# Designing a minibinder against a bacterial heme-binding protein

The target was a heme-binding protein from Pseudomonadota, possibly one domain of a longer chain. The site lay mainly on helices and neighbouring loops, where nonpolar side chains sat among arginines and lysines.

Target sequence: MKTRFALTLADARHVAATAEAEAAKNGWSVVIAIVDEGGHLVLLQRIDGTQPASAEIATQKARTAALFKRPSKALEDIVAGGRVAMLSLPGITAVEGGLPLVYRGDIVGAIGVSGVQSFQDGIVAKAGADSLDDGQS

Starting binder sequence: SRNEEILERMERIVRRLREEADELSADDIEELINEFWELLEELDGDESEDRIAASYLGQLWRLVARISQ

Modelled complex:
Amino acid sequence: MKTRFALTLADARHVAATAEAEAAKNGWSVVIAIVDEGGHLVLLQRIDGTQPASAEIATQKARTAALFKRPSKALEDIVAGGRVAMLSLPGITAVEGGLPLVYRGDIVGAIGVSGVQSFQDGIVAKAGADSLDDGQS
Amino acid sequence: SRNEEILERMERIVRRLREEADELSADDIEELINEFWELLEELDGDESEDRIAASYLGQLWRLVARISQ
């Protein structure tokens, strides 16, 4: 039998706080969503000034990354290459801003960010995700 | 053809997830998803072949979501 790491709410708060700090550094208003390894919502925070529609989008980006076990940008790149049939997948978000959360080689969940341009969403998401690999764990 | 082989392998991955989920570890599922994605990226299909691949990806999505409940 094999043991895997699991994301706690405290972990989600730390990831979200780090992502929020990166957004604040750049003056960006975003929604930050954290889901567990099954794609179920753990934490959602909408920074004041962010359009409300970004809440659902951030959640969808996180869920996409959690279930496909890779950045949501991976599907965006396939679609950008002209393979538009992939756009027919309901509930899947083919837009940058979702990243798996990895600890000690285990995917423990995902972060999704929405509120600015998708590449900027990705910068915020990466800052959050990188907080799990800071070398202090 | 190579595209036919790729589509057949994608279908087999979907079938394993559908039929053998209870026997697969989290690591096994992740490996199957990674293999599926490599096949998806390798496929140099026409519109018809890409629609088939998209159908398999949608099935993969729904199966992984179900397993994760």

The 69-residue binder faced the site with its second and third helices. All structures and binding effects described here were predicted by computation, and none was measured. Each candidate was made by editing the template, meaning the best design up to that point, and was compared with it.

## The helix faces around target F68

W37F+S68Y increased predicted affinity and became the template. On helix 2, phenylalanine kept tryptophan's contacts with target F68, R70, L75 and I78, giving up A74. Near the end of helix 3, tyrosine reached target E37 and K69 as well as G38, which serine had touched. That wider reach may have helped, although the edits were not separated and binder E30 lost its salt bridge to target R4.

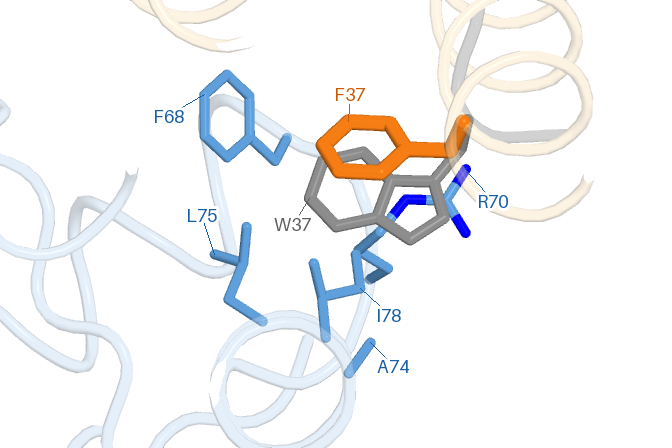
W37F is shown with the old side chain in gray, the new in orange, and target F68, R70, A74, L75 and I78 in blue. These views use one predicted model apiece and draw its polar contacts as dashes; the text goes by what most predictions agree on, which may be fewer bonds.

W61F+Y68H was a better predicted binder and was carried forward. On helix 3, F61 met the same target residues as tryptophan: R63, T64, L67, F68, G91 and I92. A smaller ring apparently sufficed to cover them. Binder H68 kept target E37 and G38 but gave up packing against K69, while binder L57 gained target M86. These contacts did not clearly explain the improvement.

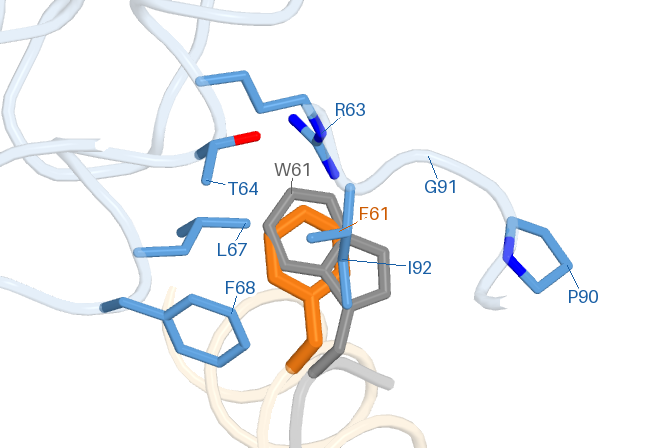
W61F is shown among target R63, T64, L67, F68, G91 and I92.

With A26P+E30G+F37W+L57F, predicted affinity decreased sharply, and no reliable bound arrangement emerged. Binder A26 and E30 had lain by target R4, and binder L57 against target F68, M86 and L89. Tryptophan had already been accommodated at position 37, so likelier causes were crowding by F57 or disturbance of helix 2 by proline and glycine.

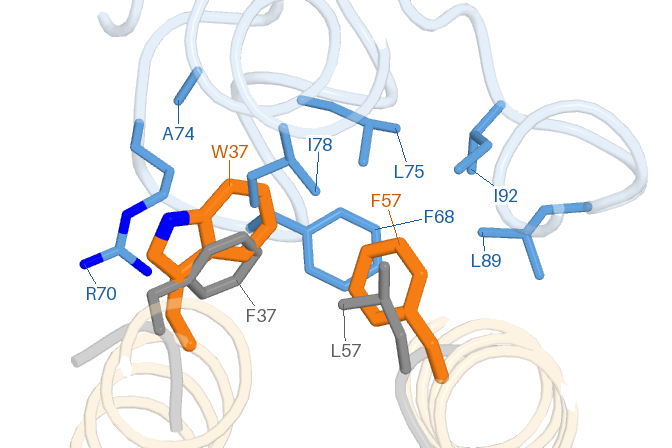
F37W and L57F appear with target F68, R70, L75, I78 and L89.

I33D+V64I made a much poorer predicted binder, whose placement was uncertain. On helix 2, I33 had rested against target F68 and K69, while V64 on helix 3 had touched target L67. Valine to isoleucine is a modest change, so the cost of burying aspartate beside an aromatic ring seemed the stronger explanation.

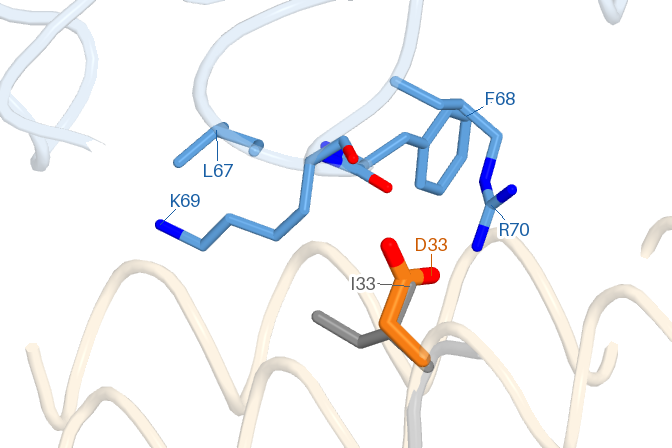
I33D is laid onto the template's pose beside target L67, F68, K69 and R70.

Predicted affinity also decreased greatly for I33E+F61L, leaving no dependable model of the complex. The candidate again replaced binder I33 with an acid, and it removed the flat ring that had lain against target L67, F68 and I92. Either edit could have disrupted the nonpolar packing.

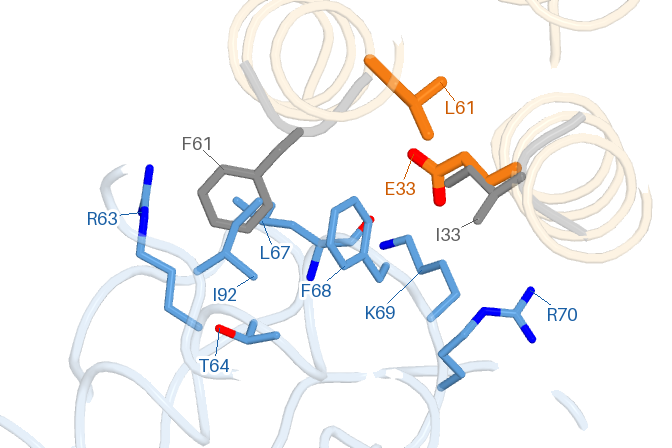
F61L and I33E are overlaid on the template's pose near target L67, F68, K69 and I92.

## The connecting loop and the flanking helices

L43F+D44F left predicted affinity essentially unchanged, and the template was retained. In the loop between helices 2 and 3, position 43 kept its backbone hydrogen bond to target R83 but stopped packing against it. Binder D44 had only grazed that arginine, and F44 found no lasting partner. Packing shifted elsewhere, with gains and a loss, but the new rings seemed to add little.

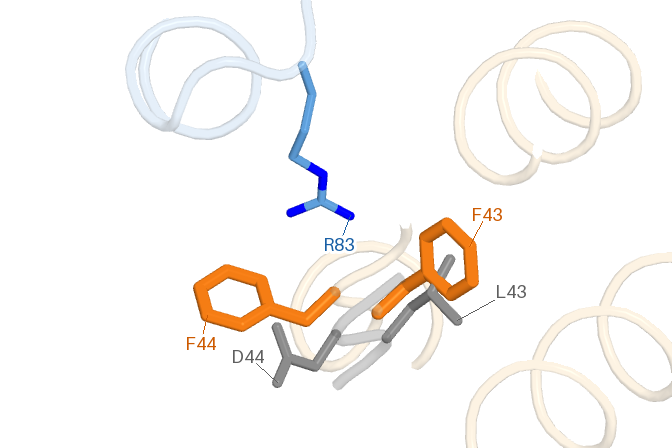
L43F and D44F are drawn beside target R83.

F61R+H68A was a far poorer predicted binder. The new arginine still touched target F68, G91 and I92 and hydrogen-bonded to the G91 backbone, but lost R63, T64 and L67. Alanine kept target G38 and lost E37. The added hydrogen bond apparently could not repay the lost packing, and a positive charge near target R63 may have been a further cost.

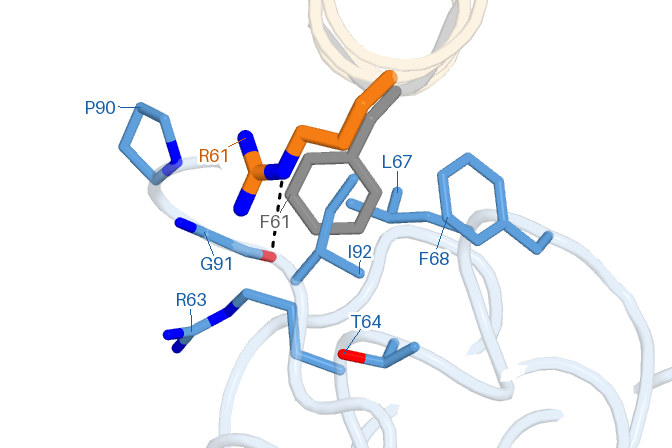
F61R appears among target R63, T64, L67, F68, G91 and I92.

For E30Q+N34D+L60M+F61H, predicted affinity decreased steeply, and the binder could not be placed with confidence. Binder L60 and F61 had both contacted target F68, and flexible methionine and polar histidine may have covered it less well. The helix 2 edits altered a marginal contact and a hydrogen bond to target R70, so the cause remained unresolved.

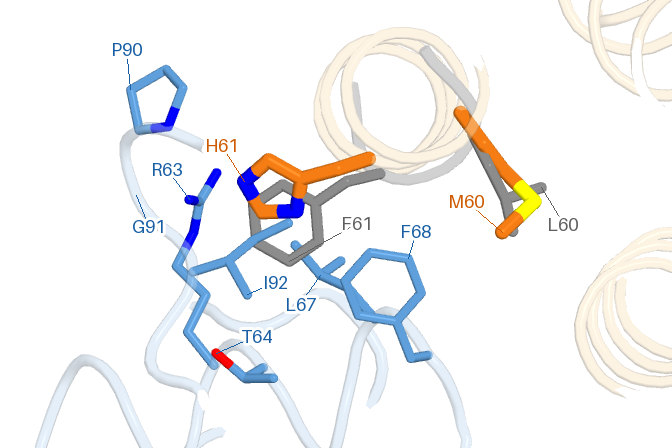
F61H and L60M are shown with target R63, T64, L67, F68 and I92.

## The charged edge and the adjoining nonpolar patch

D27G+L60Y gave a much poorer predicted binder with no well-defined position on the target. Glycine removed the carboxylate through which binder D27 had formed salt bridges with target K2 and R4. Tyrosine may also have been too bulky where leucine had met target F68.

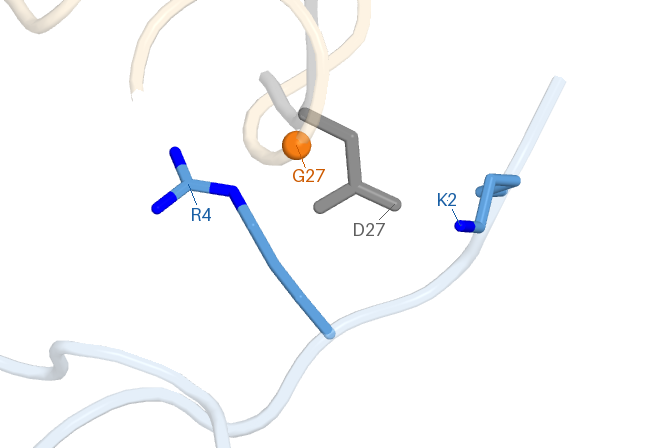
D27G is shown next to target K2 and R4.

I29V+E30K+N34D+L57A increased predicted affinity, and all four edits entered the template. Binder K30 lay against target K69 and I107, where glutamate had only brushed R4 and I107. Binder D34 turned a hydrogen bond with target R70 into a salt bridge, a plausible source of gain. Position 29 made no steady target contact before or after.

Binder A57 largely gave up leucine's packing against target F68, M86 and L89. Meanwhile binder E41 reached target I78, and binder D50 gained hydrogen bonds to the backbone of target V84 and A85. The smaller side chain may have let the helices settle differently, although no edit was tested alone.

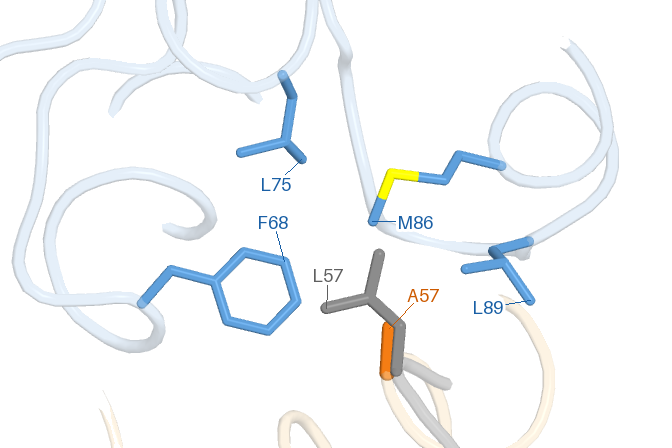
L57A is drawn with target F68, L75, M86 and L89.

After A26G+F37H, predicted affinity decreased greatly and the binding geometry was uncertain. Glycine removed the methyl group that had touched target R4. Histidine kept a ring at position 37, but its polarity probably suited target F68, L75 and I78 less well than phenylalanine had.

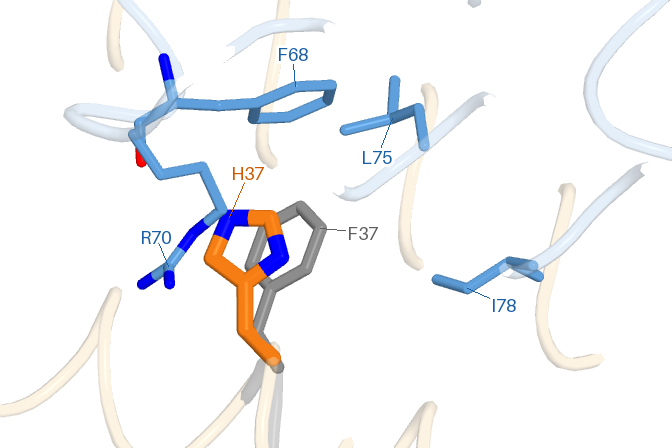
F37H is laid onto the template's pose among target F68, R70, L75 and I78.

K30R+L43E+A54S+V64L was a much poorer predicted binder. It did form new contacts: binder R30 hydrogen-bonded to the backbone of target G105, binder E43 made a salt bridge with target R83, and binder L64 reached target F68. However, R30 lost target K69 and the new serine lost target M86. Hydrogen bonds from binder D50 to target V84 and from binder H68 to target K69, both present in this template, also disappeared, as did binder A65's contact with target L67. The local gains seemed to come at the expense of overall fit.

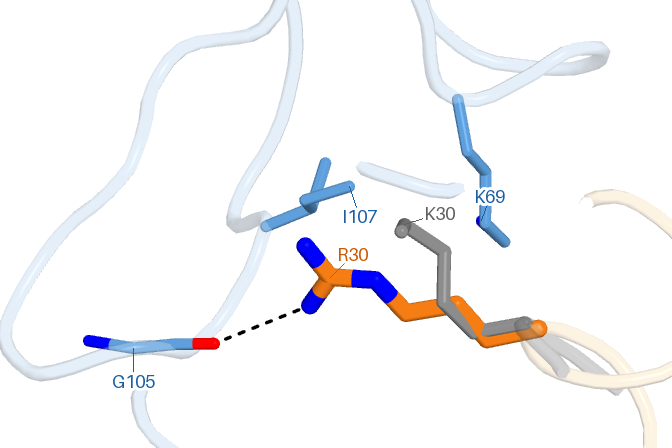
K30R appears with target K69, G105 and I107.

Predicted affinity decreased with K30E+V64T. Glutamate restored the salt bridge to target R4 and touched I107 but lost K69, and binder E41 left target I78. Threonine still met target L67, though it placed a hydroxyl where valine had offered a methyl. Either edit might have accounted for the decline.

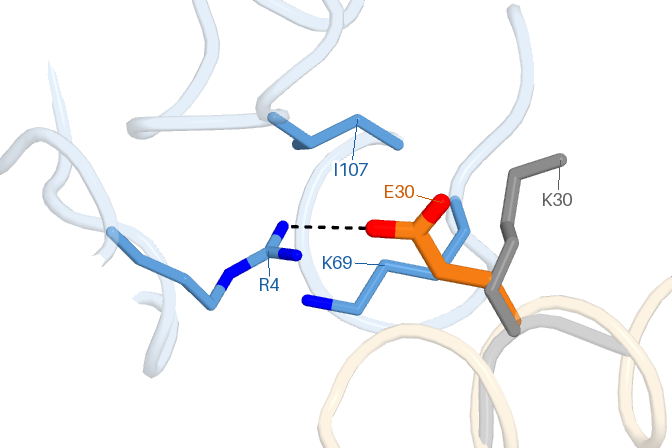
K30E is shown beside target R4, K69 and I107.

## The surface from target R70 to M86

D34H+L40W produced a far poorer predicted binder, without a trustworthy bound model. Histidine removed the negative charge paired with target R70. On helix 2, L40 had fitted against target I78 and made a backbone hydrogen bond with R83, an arrangement that tryptophan may have crowded.

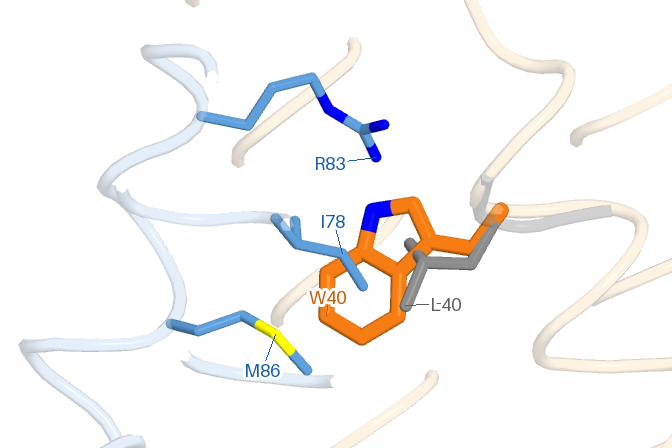
L40W is overlaid on the template's pose near target I78, R83 and M86.

D27N+F37L+D50M+A54I decreased predicted affinity sharply and left the binder's placement in doubt. It removed the acids paired with target K2 and R4 at one end of the site and R83 at the other. It also took away the ring at position 37 and enlarged the alanine facing target A85 and M86, so no single cause could be identified.

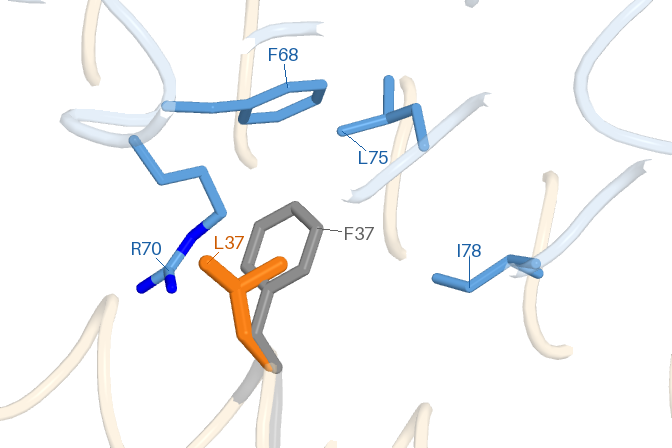
F37L is set onto the template's pose with target F68, R70, L75 and I78.

The candidate F37I+L40E+L43F+L60S was a much poorer predicted binder and had no convincing docked position. L43F had appeared earlier in a neutral pair, which pointed toward the other edits. These reduced the nonpolar surface offered to target F68, L75 and I78, and introduced a charge beside I78.

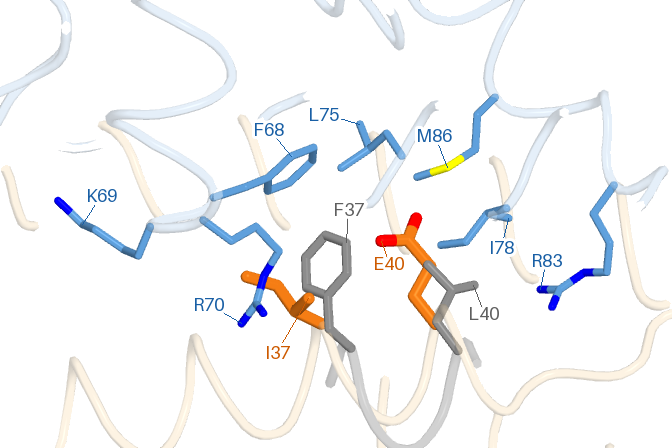
F37I and L40E are laid onto the template's pose near target F68, L75, I78 and R83.

With D34W+L60E came a large decrease in predicted affinity, and the complex could not be modelled reliably. Tryptophan could not replace the salt bridge to target R70, and glutamate put a charge where leucine had covered target F68. Both edits plausibly mismatched their surroundings.

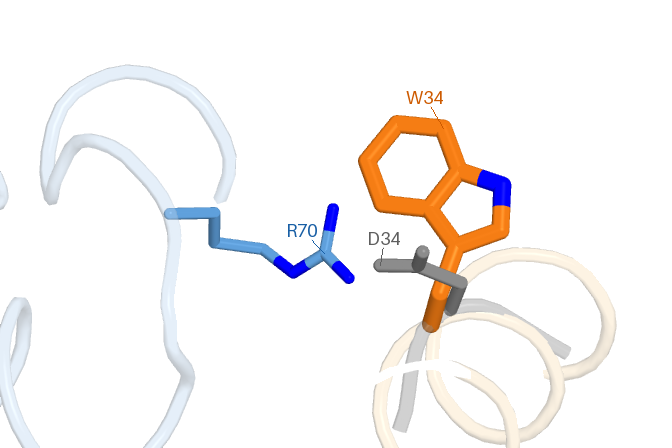
D34W is superimposed on the template's pose beside target R70.

## Along helix 3

L43V+A54I+A65T+H68S was a far poorer predicted binder. Serine kept target G38 but lost histidine's contact with E37 and hydrogen bond to K69, while threonine only skimmed target L67. Valine stopped packing against target R83 as isoleucine began to. Binder D50 lost its hydrogen bonds to the target backbone and binder E41 lost target I78, suggesting that bulk at position 54 or 65 had displaced the helices.

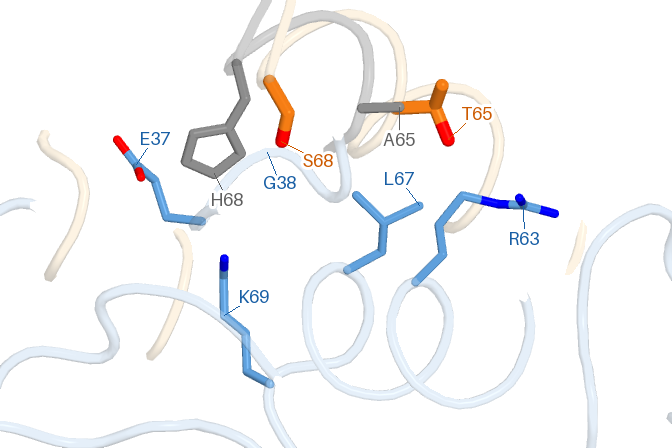
H68S and A65T appear with target E37, G38, R63, L67 and K69.

For F37E+R51F+F61K+H68K, predicted affinity decreased greatly, with no credible bound arrangement. Binder R51 had scarcely reached target A85, whereas binder H68 had engaged target E37, G38 and K69. The likeliest damage came from replacing both phenylalanines around target F68 with charged side chains, which are costly to remove from water.

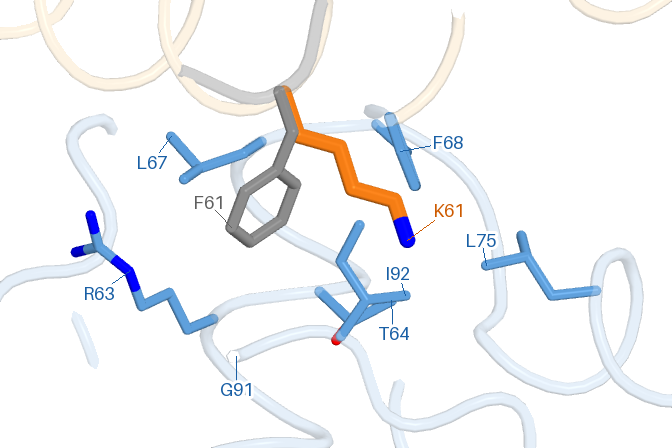
F61K is laid onto the template's pose among target R63, T64, L67, F68 and I92.

## What the predictions favored

The best design carried I29V+E30K+N34D+W37F+L57A+W61F+S68H. It was a far better predicted binder than the start, and its interface was modelled with confidence.

Final binder sequence: SRNEEILERMERIVRRLREEADELSADDVKELIDEFFELLEELDGDESEDRIAASYAGQLFRLVARIHQ

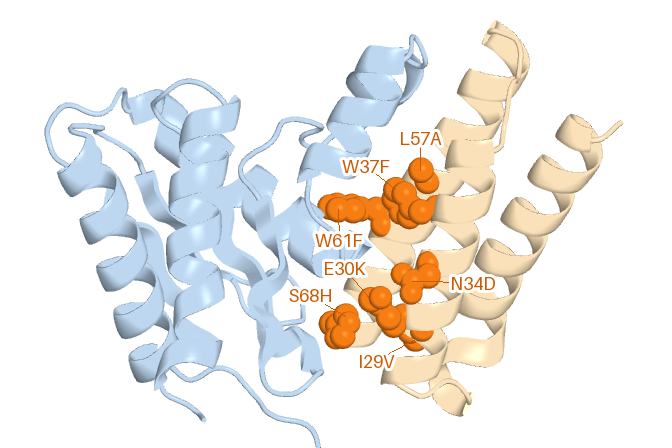
The final complex shows the target in pale blue, the binder in pale orange, and side chains that differ from the start as orange spheres.

Because every candidate combined edits, preferences at single positions remained inferences. The predictions favored a nonpolar centre around target F68, built from binder I33, F37, L60 and F61 and extended by L40 and V64. They favored alanine at binder positions 54, 57 and 65, and a side chain at 68, such as histidine, able to reach target E37 and K69.

Around that centre, they favored acids facing the target's basic residues: binder D27 with target K2 and R4, binder D34 with target R70, and binder D50 with target R83 and the nearby backbone. At binder position 30, lysine lying against target K69 and I107 accompanied better results than glutamate paired with R4.

The changes to avoid, according to these predictions, were polar or charged side chains in the nonpolar centre, removal of the surrounding acids, glycine in helix 2, and added bulk at binder positions 40, 54 and 57.